Side-chain preferences of a minibinder against a putative gamma-glutamylcyclotransferase

A tryptophan, carried on a helix, was the most distinctive residue of the binding site on this target, a putative gamma-glutamylcyclotransferase from Pseudomonadota. The site also included a nonpolar patch of alanine and methionine, an acidic stretch and a proline-containing loop. All structures and effects described here came from computational modelling and remain predictions, unverified by experiment.

The target sequence was: MQNNDADALVNLRPENLFIYGSLAPGCPNHHIVDHIQGEWQPGTVEGYLVPKGWGAAMGFPGIVVTGSTKPKEKVKGMMLSSSQLRDNWAMLDDFEGEQYERIIVPVKLESGHIVDAYIYQIKPSK

The starting minibinder, of 63 residues, was: SPARREIARALRRFRDFLPHGPTPEAVERFFRIAAEIAREFGASDEAVRRMERRLRRLYRRAQ

Structure prediction before any mutation:
Amino acid sequence: MQNNDADALVNLRPENLFIYGSLAPGCPNHHIVDHIQGEWQPGTVEGYLVPKGWGAAMGFPGIVVTGSTKPKEKVKGMMLSSSQLRDNWAMLDDFEGEQYERIIVPVKLESGHIVDAYIYQIKPSK
Amino acid sequence: SPARREIARALRRFRDFLPHGPTPEAVERFFRIAAEIAREFGASDEAVRRMERRLRRLYRRAQ
């Protein structure tokens, strides 16, 4: 069984992407995710915003979640839950570019539930 | 090369930015950050100047 086949067996469930910047509904780059059918829920992630990344060039600072030197803040955003995300990670990685990396973080939903989601953070400095 | 990819990305992102009617200050912020990213990934000063000229041309055409 190929790695892709093993991924397909796991991928019967929707994946989650937490969006805190220009990809969010009503924001300038939302068209990049428009075609991905899924459910959107508001939530928060703990991290801190930095003036780095292509989002910052458009007025949407990047988040740093992994890193230990600054107090983390609640960062509001929207979580997209979709079984179609697995077919879109390559496109999203290419859209975000070399300064960002995709990691898994806990998201606190407005319901109070905590759910793991992918997020694009600014790659930590050395 | 990573620099060429980031420069190409700058041009794509700026085309998506322009329809939102950014202020001149927001455009200069875009140019500054684009140059920083390009240099971070190995762009020469000449490559950055070429990128900046292309971005400014796009901006002028959108006016």
């Amino acid at each position: 069984m190929q790695n892709n086949d093993a991924d397909a067996l796991v991928n019967l469930r929707p994946e989650n992407l937490f969006i805190y910047g220009s990809l969010a509904p009503g924001c300038p780059n939302h068209h990049i995710v428009d075609h991905i059918q899924g459910e959107w829920q508001p939530g928060t992630v703990e991290g801190y915003l930095v003036p780095k990344g292509w989002g910052a060039a458009m007025g949407f600072p990047g988040i740093v979640v992994t890193g230990s030197t600054k107090p983390k803040e609640k960062v509001k955003g929207m979580m997209l839950s979709s079984s179609q995300l697995r077919d879109n990670w390559a496109m999203l990685d290419d859209f975000e570019g070399e300064q960002y990396e995709r990691i898994i973080v806990p998201v606190k939903l407005e319901s109070g539930h905590i759910v793991d989601a992918y997020i694009y953070q600014i790659k930590p400095s050395k | 090369s990573p620099a060429r990819r980031e420069i190409a990305r700058a041009l794509r992102r700026f085309r998506d930015f322009l329809p939102h009617g950014p202020t001149p200050e927001a455009v200069e912020r875009f140019f500054r950050i684009a140059a920083e990213i390009a240099r971070e990934f190995g762009a020469s000063d000449e490559a950055v100047r070429r990128m900046e000229r292309r971005l400014r041309r796009l901006y002028r055409r959108a006016q």

Two binder helices met the tryptophan, Trp54. The first contributed Glu6, Arg9, Ala10 and Arg13, and the second Phe30, Ala34 and Ile37. Each variant was made from the running best, initially this design, and compared with it. All mutations were in the binder.

The mutation p.Phe41Asn removed a second-helix ring that rested against target Glu98 and Gln99. The predicted verdict was much weaker binding. No reliable arrangement of the complex emerged, so new contacts could not be assigned. In this setting, a small polar amide may have been a poor substitute for the broad surface of the ring.

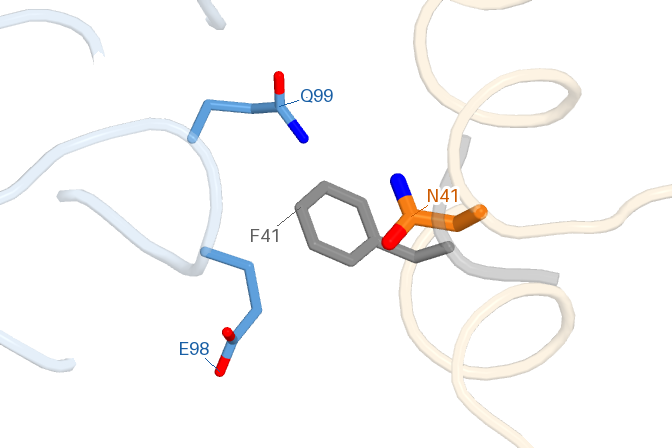
Close-up of p.Phe41Asn, with the old side chain in gray, the new one in orange, and target Glu98 and Gln99 in blue. Throughout, dashed lines are the polar contacts of just the one model drawn; the description keeps to bonds found in a majority of the models.

On the first helix, p.Arg5Tyr replaced an arginine that formed a salt bridge with target Glu98. As a result, computed affinity fell sharply, and the binder could not be placed with confidence. Loss of positive charge beside the acidic stretch, or the bulk of a rigid ring, may have been responsible.

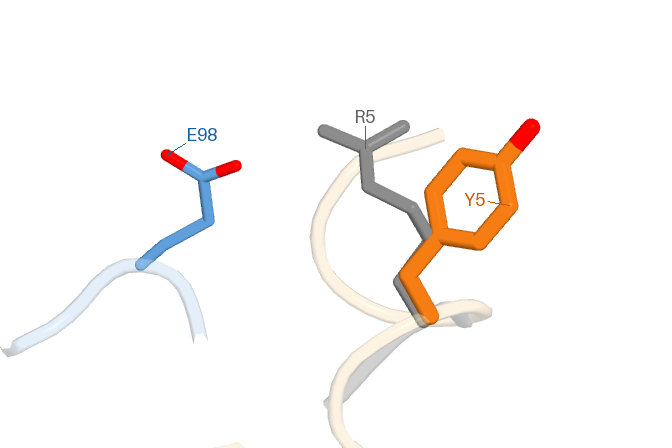
Close-up of p.Arg5Tyr with target Glu98.

The mutation p.Phe41Tyr added a hydroxyl to the ring lying against target Glu98 and Gln99. Following this change, the modelled complex showed impaired binding. Tyrosine preserved the packing and gained a hydrogen bond to the backbone of Glu98, so the contacts alone did not explain the decline. Possibly the bond failed to repay the cost of stripping water from the hydroxyl.

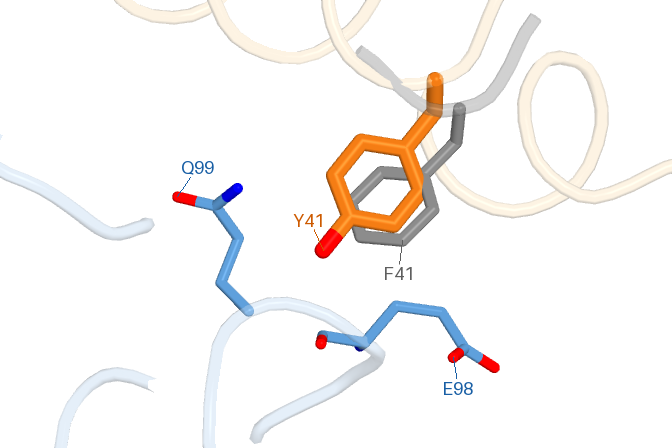
Close-up of p.Phe41Tyr with target Glu98 and Gln99.

In p.Ile37Leu, a side chain touching target Gly53, Trp54 and Gln99 was exchanged for its isomer. With this mutation, predicted binding weakened greatly, leaving no dependable structure. Isoleucine branches next to the backbone and leucine one carbon further out, which suggested that shape mattered here as well as hydrophobicity.

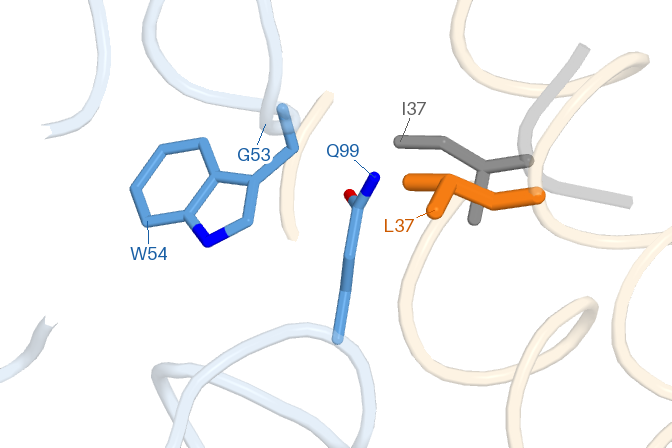
Close-up of p.Ile37Leu with target Gly53, Trp54 and Gln99.

The mutation p.Arg13Leu replaced an arginine that lay against target Trp54 and Phe95, hydrogen-bonded to the Phe95 backbone and formed a salt bridge with Glu96. The computed verdict was improved binding, and this variant became the running best. Leucine gave up the polar interactions but retained both aromatic neighbours and reached target Met58. Elsewhere, binder Arg9 gained a hydrogen bond to the target Phe95 backbone, and binder Asp16 one to target His31. Target Glu98 lost its salt bridge with binder Arg5, along with its backbone hydrogen bond and like-charge approach to binder Glu6. A compact, uncharged residue probably suited the largely nonpolar surroundings of position 13 better than arginine did.

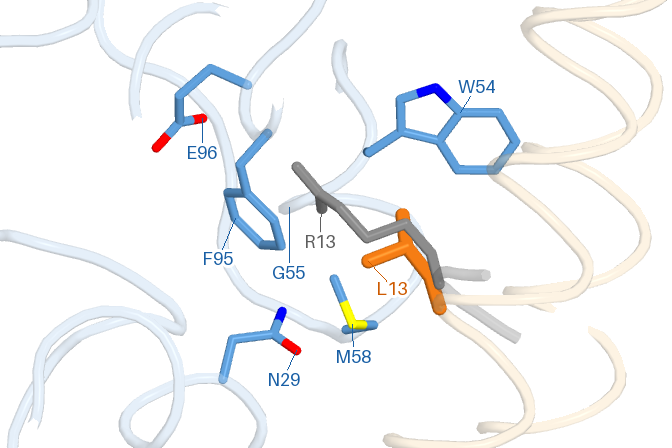
Close-up of p.Arg13Leu with target residues including Trp54, Met58, Phe95 and Glu96.

On this background, p.Ala26Arg enlarged a second-helix residue that only grazed target Ala57. As a result, expected affinity decreased steeply. Arginine made only marginal contact with target Ala57 and Met58, offering no clear explanation, although an unpaired charge beside that nonpolar patch may have been costly.

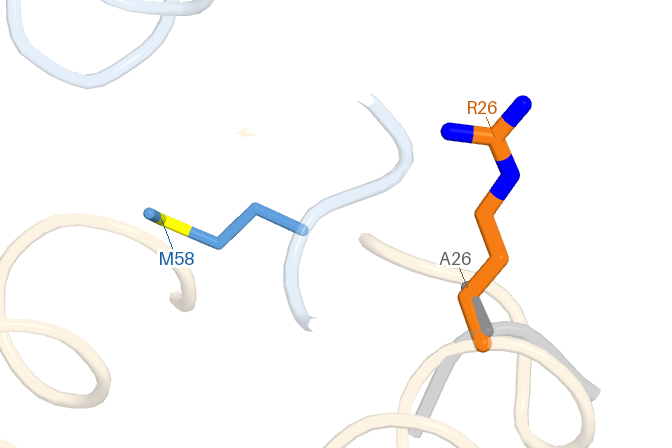
Close-up of p.Ala26Arg with target Met58.

One variant combined p.Leu13His, p.Ile37Val and p.Phe41Asn. The leucine had contacted target Trp54, Met58 and Phe95, the isoleucine target Trp54 and Gln99, and the phenylalanine target Glu98 and Gln99. Following these mutations, the complex showed essentially unchanged predicted binding, and the running best was retained. Histidine packed against Trp54 and Phe95 and hydrogen-bonded to the latter's backbone, valine kept the isoleucine's partners, and asparagine touched only Glu98. Binder Glu6 shifted its hydrogen bond from target Trp54 to the Glu98 backbone, while binder Arg9 lost its bond to target Phe95 and binder Phe30 its contact with target Met58. The tolerance of p.Phe41Asn, so damaging alone in the starting design, suggested that its cost depended on the surrounding sequence.

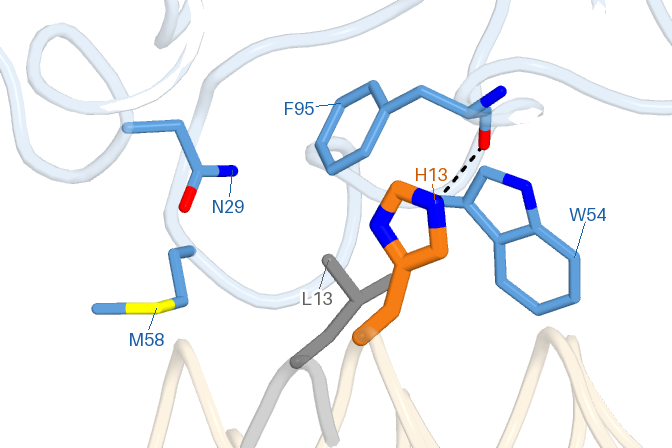
Close-up of p.Leu13His with target Asn29, Trp54, Met58 and Phe95.

The mutation p.Ile33Ser altered the residue covering target Ala56 and Ala57. With serine there, modelled binding weakened severely, and the position of the binder became uncertain. Alanine side chains offer a hydroxyl nothing to bond with, so this patch probably required nonpolar cover.

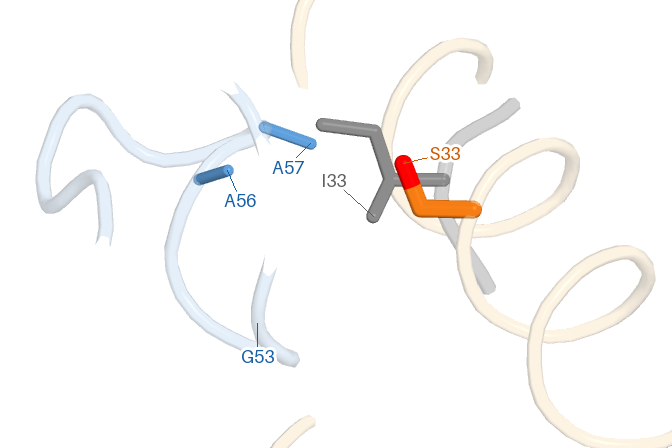
Close-up of p.Ile33Ser with target Gly53, Ala56 and Ala57.

In p.Phe30Tyr, a hydroxyl was added to the ring seated against target Trp54, Ala57 and Met58. The predicted verdict was poorer binding. Tyrosine kept Ala57 and Met58 but no longer packed against Trp54, perhaps because the ring had shifted to accommodate its polar tip.

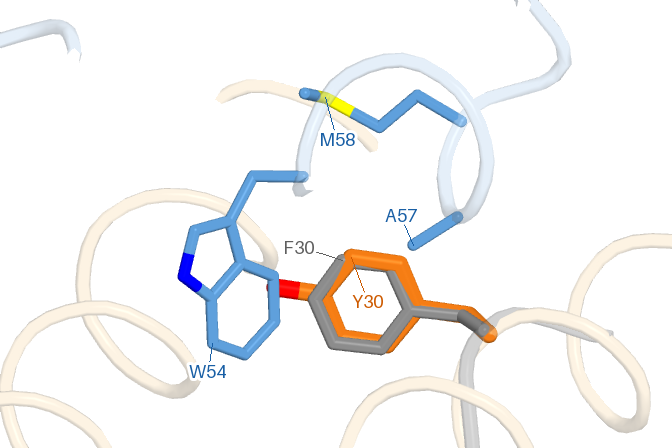
Close-up of p.Phe30Tyr with target Trp54, Ala57 and Met58.

The mutations p.Phe30Ile, p.Ile33Tyr and p.Ile37Tyr jointly reshaped the face of the second helix, where the original residues covered target Trp54, Ala56, Ala57, Met58 and Gln99. As a result, computed affinity dropped greatly, and no credible complex was obtained. Redistributing bulk along the helix may have spoiled its fit, but the effect could not be assigned to any one mutation.

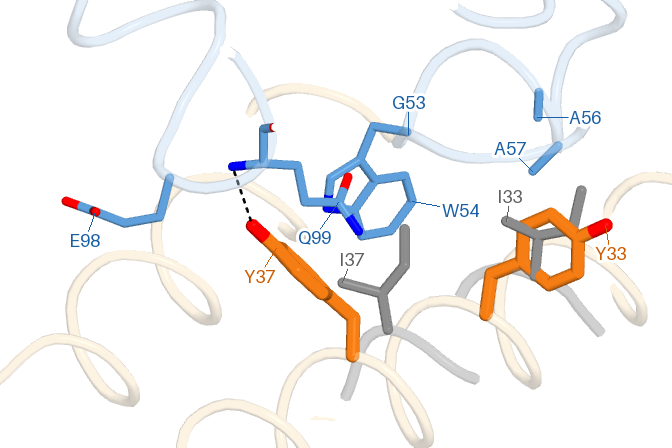
Close-up of p.Ile33Tyr and p.Ile37Tyr with target residues including Trp54, Ala56, Ala57 and Gln99.

Another variant carried p.Arg9Ile, p.Ile37Val and p.Phe41Gln. The arginine had lain against target Trp54 and hydrogen-bonded to the backbone of Asp94 and Phe95, while the other two residues together covered target Trp54, Glu98 and Gln99. Following these changes, the complex showed severely impaired predicted binding, with no trustworthy geometry. An isoleucine side chain cannot donate hydrogen bonds, and valine at position 37 had been tolerated earlier, so the loss of Arg9 was a plausible cause, though it was not tested alone.

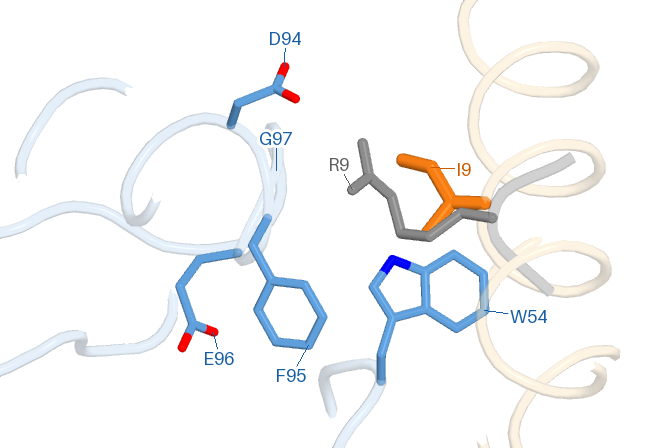
Close-up of p.Arg9Ile with target Trp54 and Asp94 to Gly97.

On the first helix, p.Glu6Asp, p.Arg9Tyr and p.Leu13Val were introduced together. The glutamate had hydrogen-bonded to target Trp54, the arginine had linked that ring to the target backbone at Asp94 and Phe95, and the leucine had touched target Trp54, Met58 and Phe95. With these mutations, expected binding weakened drastically, and the interface could not be reliably defined. The shorter residues may have fallen short of their partners, and tyrosine may have been unable to reproduce the arginine's bonds.

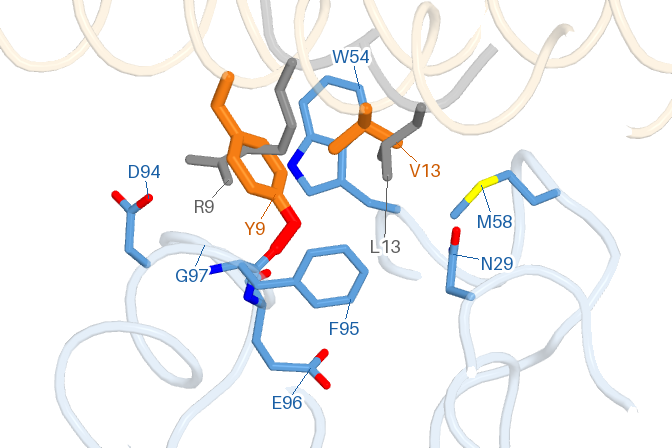
Close-up of p.Arg9Tyr and p.Leu13Val with target residues including Trp54, Met58, Asp94 and Phe95.

The mutations p.Pro2Arg, p.Ala10Gly and p.Phe31Ile changed an alanine that touched target Trp54 and two residues without any persistent target contact. The modelled verdict was improved binding, and all three were carried into the running best. Binder Arg2 formed a salt bridge with target Glu98 and binder Arg5 regained its own, although binder Glu6 again approached that like charge. Gly10 only brushed the tryptophan, and Ile31 made no lasting contact with the target. Better charge pairing was a reasonable explanation, but extra room for the tryptophan or altered packing within the binder could also have contributed.

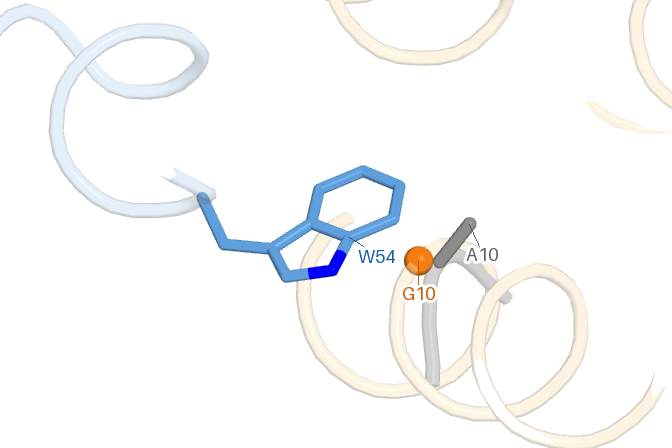
Close-up of p.Ala10Gly with target Trp54.

At the far end of the first helix, p.His20Phe replaced a histidine resting on target Pro28. As a result, predicted affinity increased, and the variant became the running best. Phenylalanine kept the proline contact and extended across target Gly26 and Cys27. Aromatic rings often stack well on proline and on flat peptide groups, and the larger, less polar ring probably covered this loop more fully.

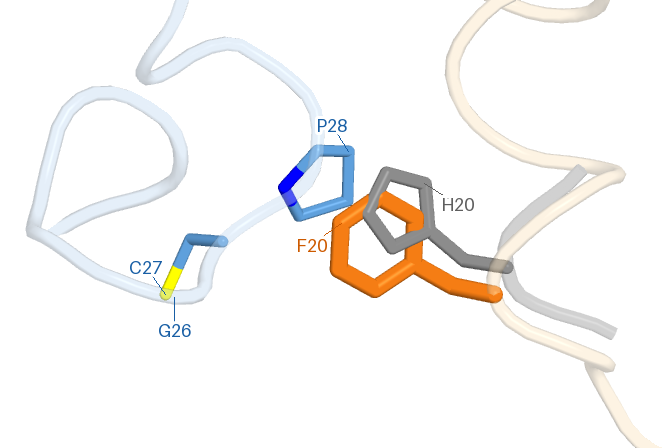
Close-up of p.His20Phe with target Gly26, Cys27 and Pro28.

A further variant combined p.Gly10Asn, p.Arg29Lys and p.Ala34Gln. The glycine had grazed target Trp54, the arginine had skimmed target Ala56 to Gly59, and the alanine had packed against Trp54. Following these mutations, the complex showed far poorer computed binding and could not be modelled with confidence. Larger polar residues at positions 10 and 34 may have crowded the tryptophan, although a contribution from the lysine could not be excluded.

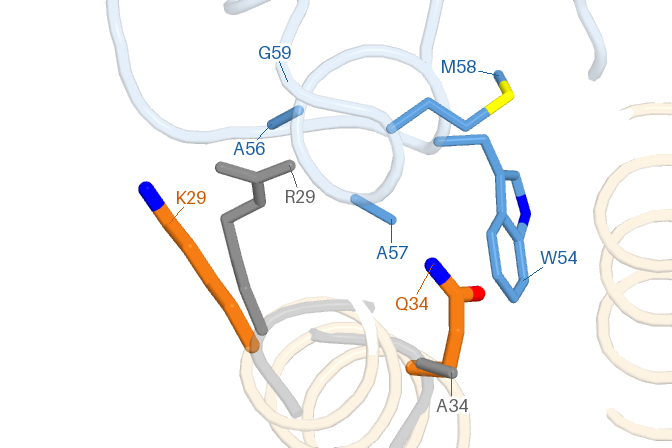
Close-up of p.Arg29Lys and p.Ala34Gln, superimposed on the earlier design's pose, with target Trp54 and Ala56 to Gly59.

The mutation p.Glu6Met removed a carboxylate that hydrogen-bonded to target Trp54 while sitting near the like charge of target Glu98. With methionine, predicted binding weakened greatly. The new side chain scarcely reached either residue, and binder Leu13 lost its packing against target Met58. A polar group able to hydrogen-bond in this region was apparently worth more than relief from charge repulsion.

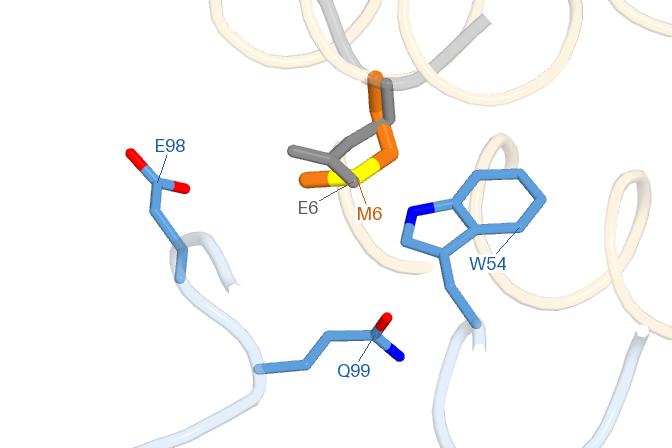
Close-up of p.Glu6Met with target Trp54, Glu98 and Gln99.

In p.Ala34Gly, a methyl group resting against target Trp54 was deleted. The computed verdict was roughly steady binding, and the mutation was not carried forward. Glycine made only slight contact with the ring, while binder Ile37 gained packing against target Gly53, which may have offset the loss.

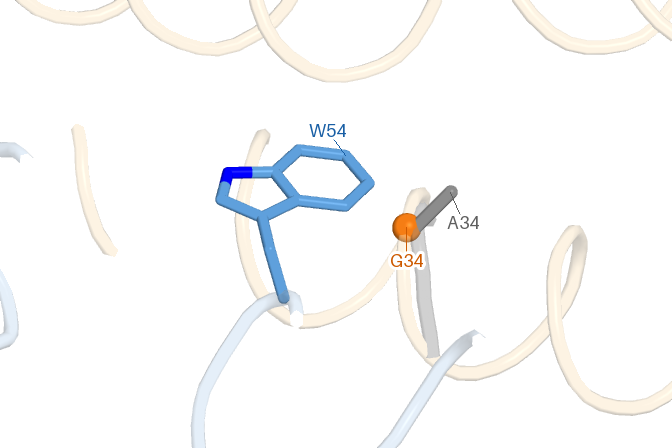
Close-up of p.Ala34Gly with target Trp54.

The mutation p.Phe20Thr replaced the ring spanning target Gly26, Cys27 and Pro28. As a result, modelled affinity decreased. Threonine touched only Pro28, as the original histidine had, supporting the inference that broad coverage of this loop was beneficial.

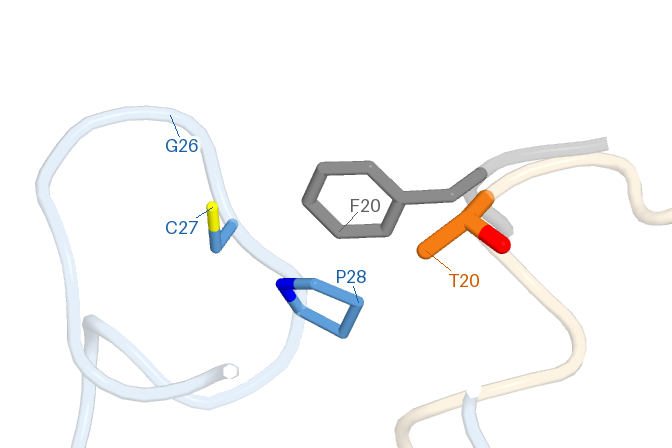
Close-up of p.Phe20Thr with target Gly26, Cys27 and Pro28.

The best design overall carried p.Pro2Arg, p.Ala10Gly, p.Arg13Leu, p.His20Phe and p.Phe31Ile. It was predicted to bind far better than the starting design, and its interface was modelled with confidence.

Its sequence was: SRARREIARGLRLFRDFLPFGPTPEAVERFIRIAAEIAREFGASDEAVRRMERRLRRLYRRAQ

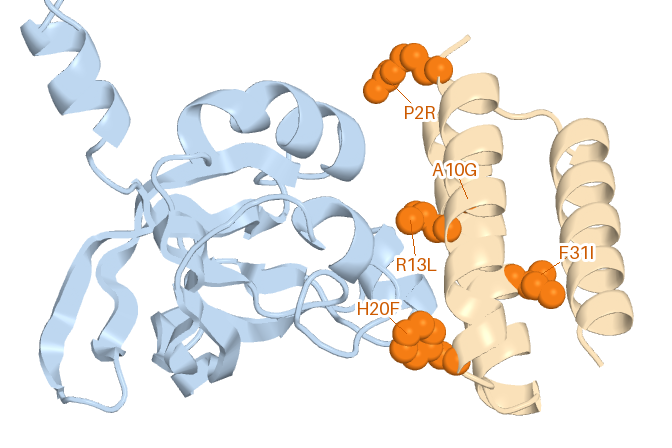
The whole final complex, with the target in pale blue, the binder in pale orange and the side chains that differ from the start as orange spheres.

Taken together, the predictions favored a close, largely nonpolar enclosure for target Trp54 and the neighbouring Ala56 to Met58. On the binder, this meant leucine at position 13, phenylalanine at 30, isoleucine at 33, a beta-branched residue at 37, and small residues at 10 and 34. Binder Phe17, never varied, also covered target Met58. Phenylalanine was preferred at position 20, over the target's proline loop, and at 41, against target Glu98 and Gln99, although the latter preference depended on context. The favored polar contacts came from binder Glu6 to the tryptophan and binder Arg9 to the target backbone at Asp94 and Phe95, with arginines at 2 and 5 facing target Glu98 and the unvaried Asp16 bonding to target His31.

The predictions argued against adding a hydroxyl to the rings at binder positions 30 and 41, and against tyrosine at 5, methionine at 6, threonine at 20, arginine at 26, serine at 33 or leucine at 37. Replacing Arg9 and enlarging positions 10 and 34 also appeared unfavorable, though that evidence came only from combined mutations.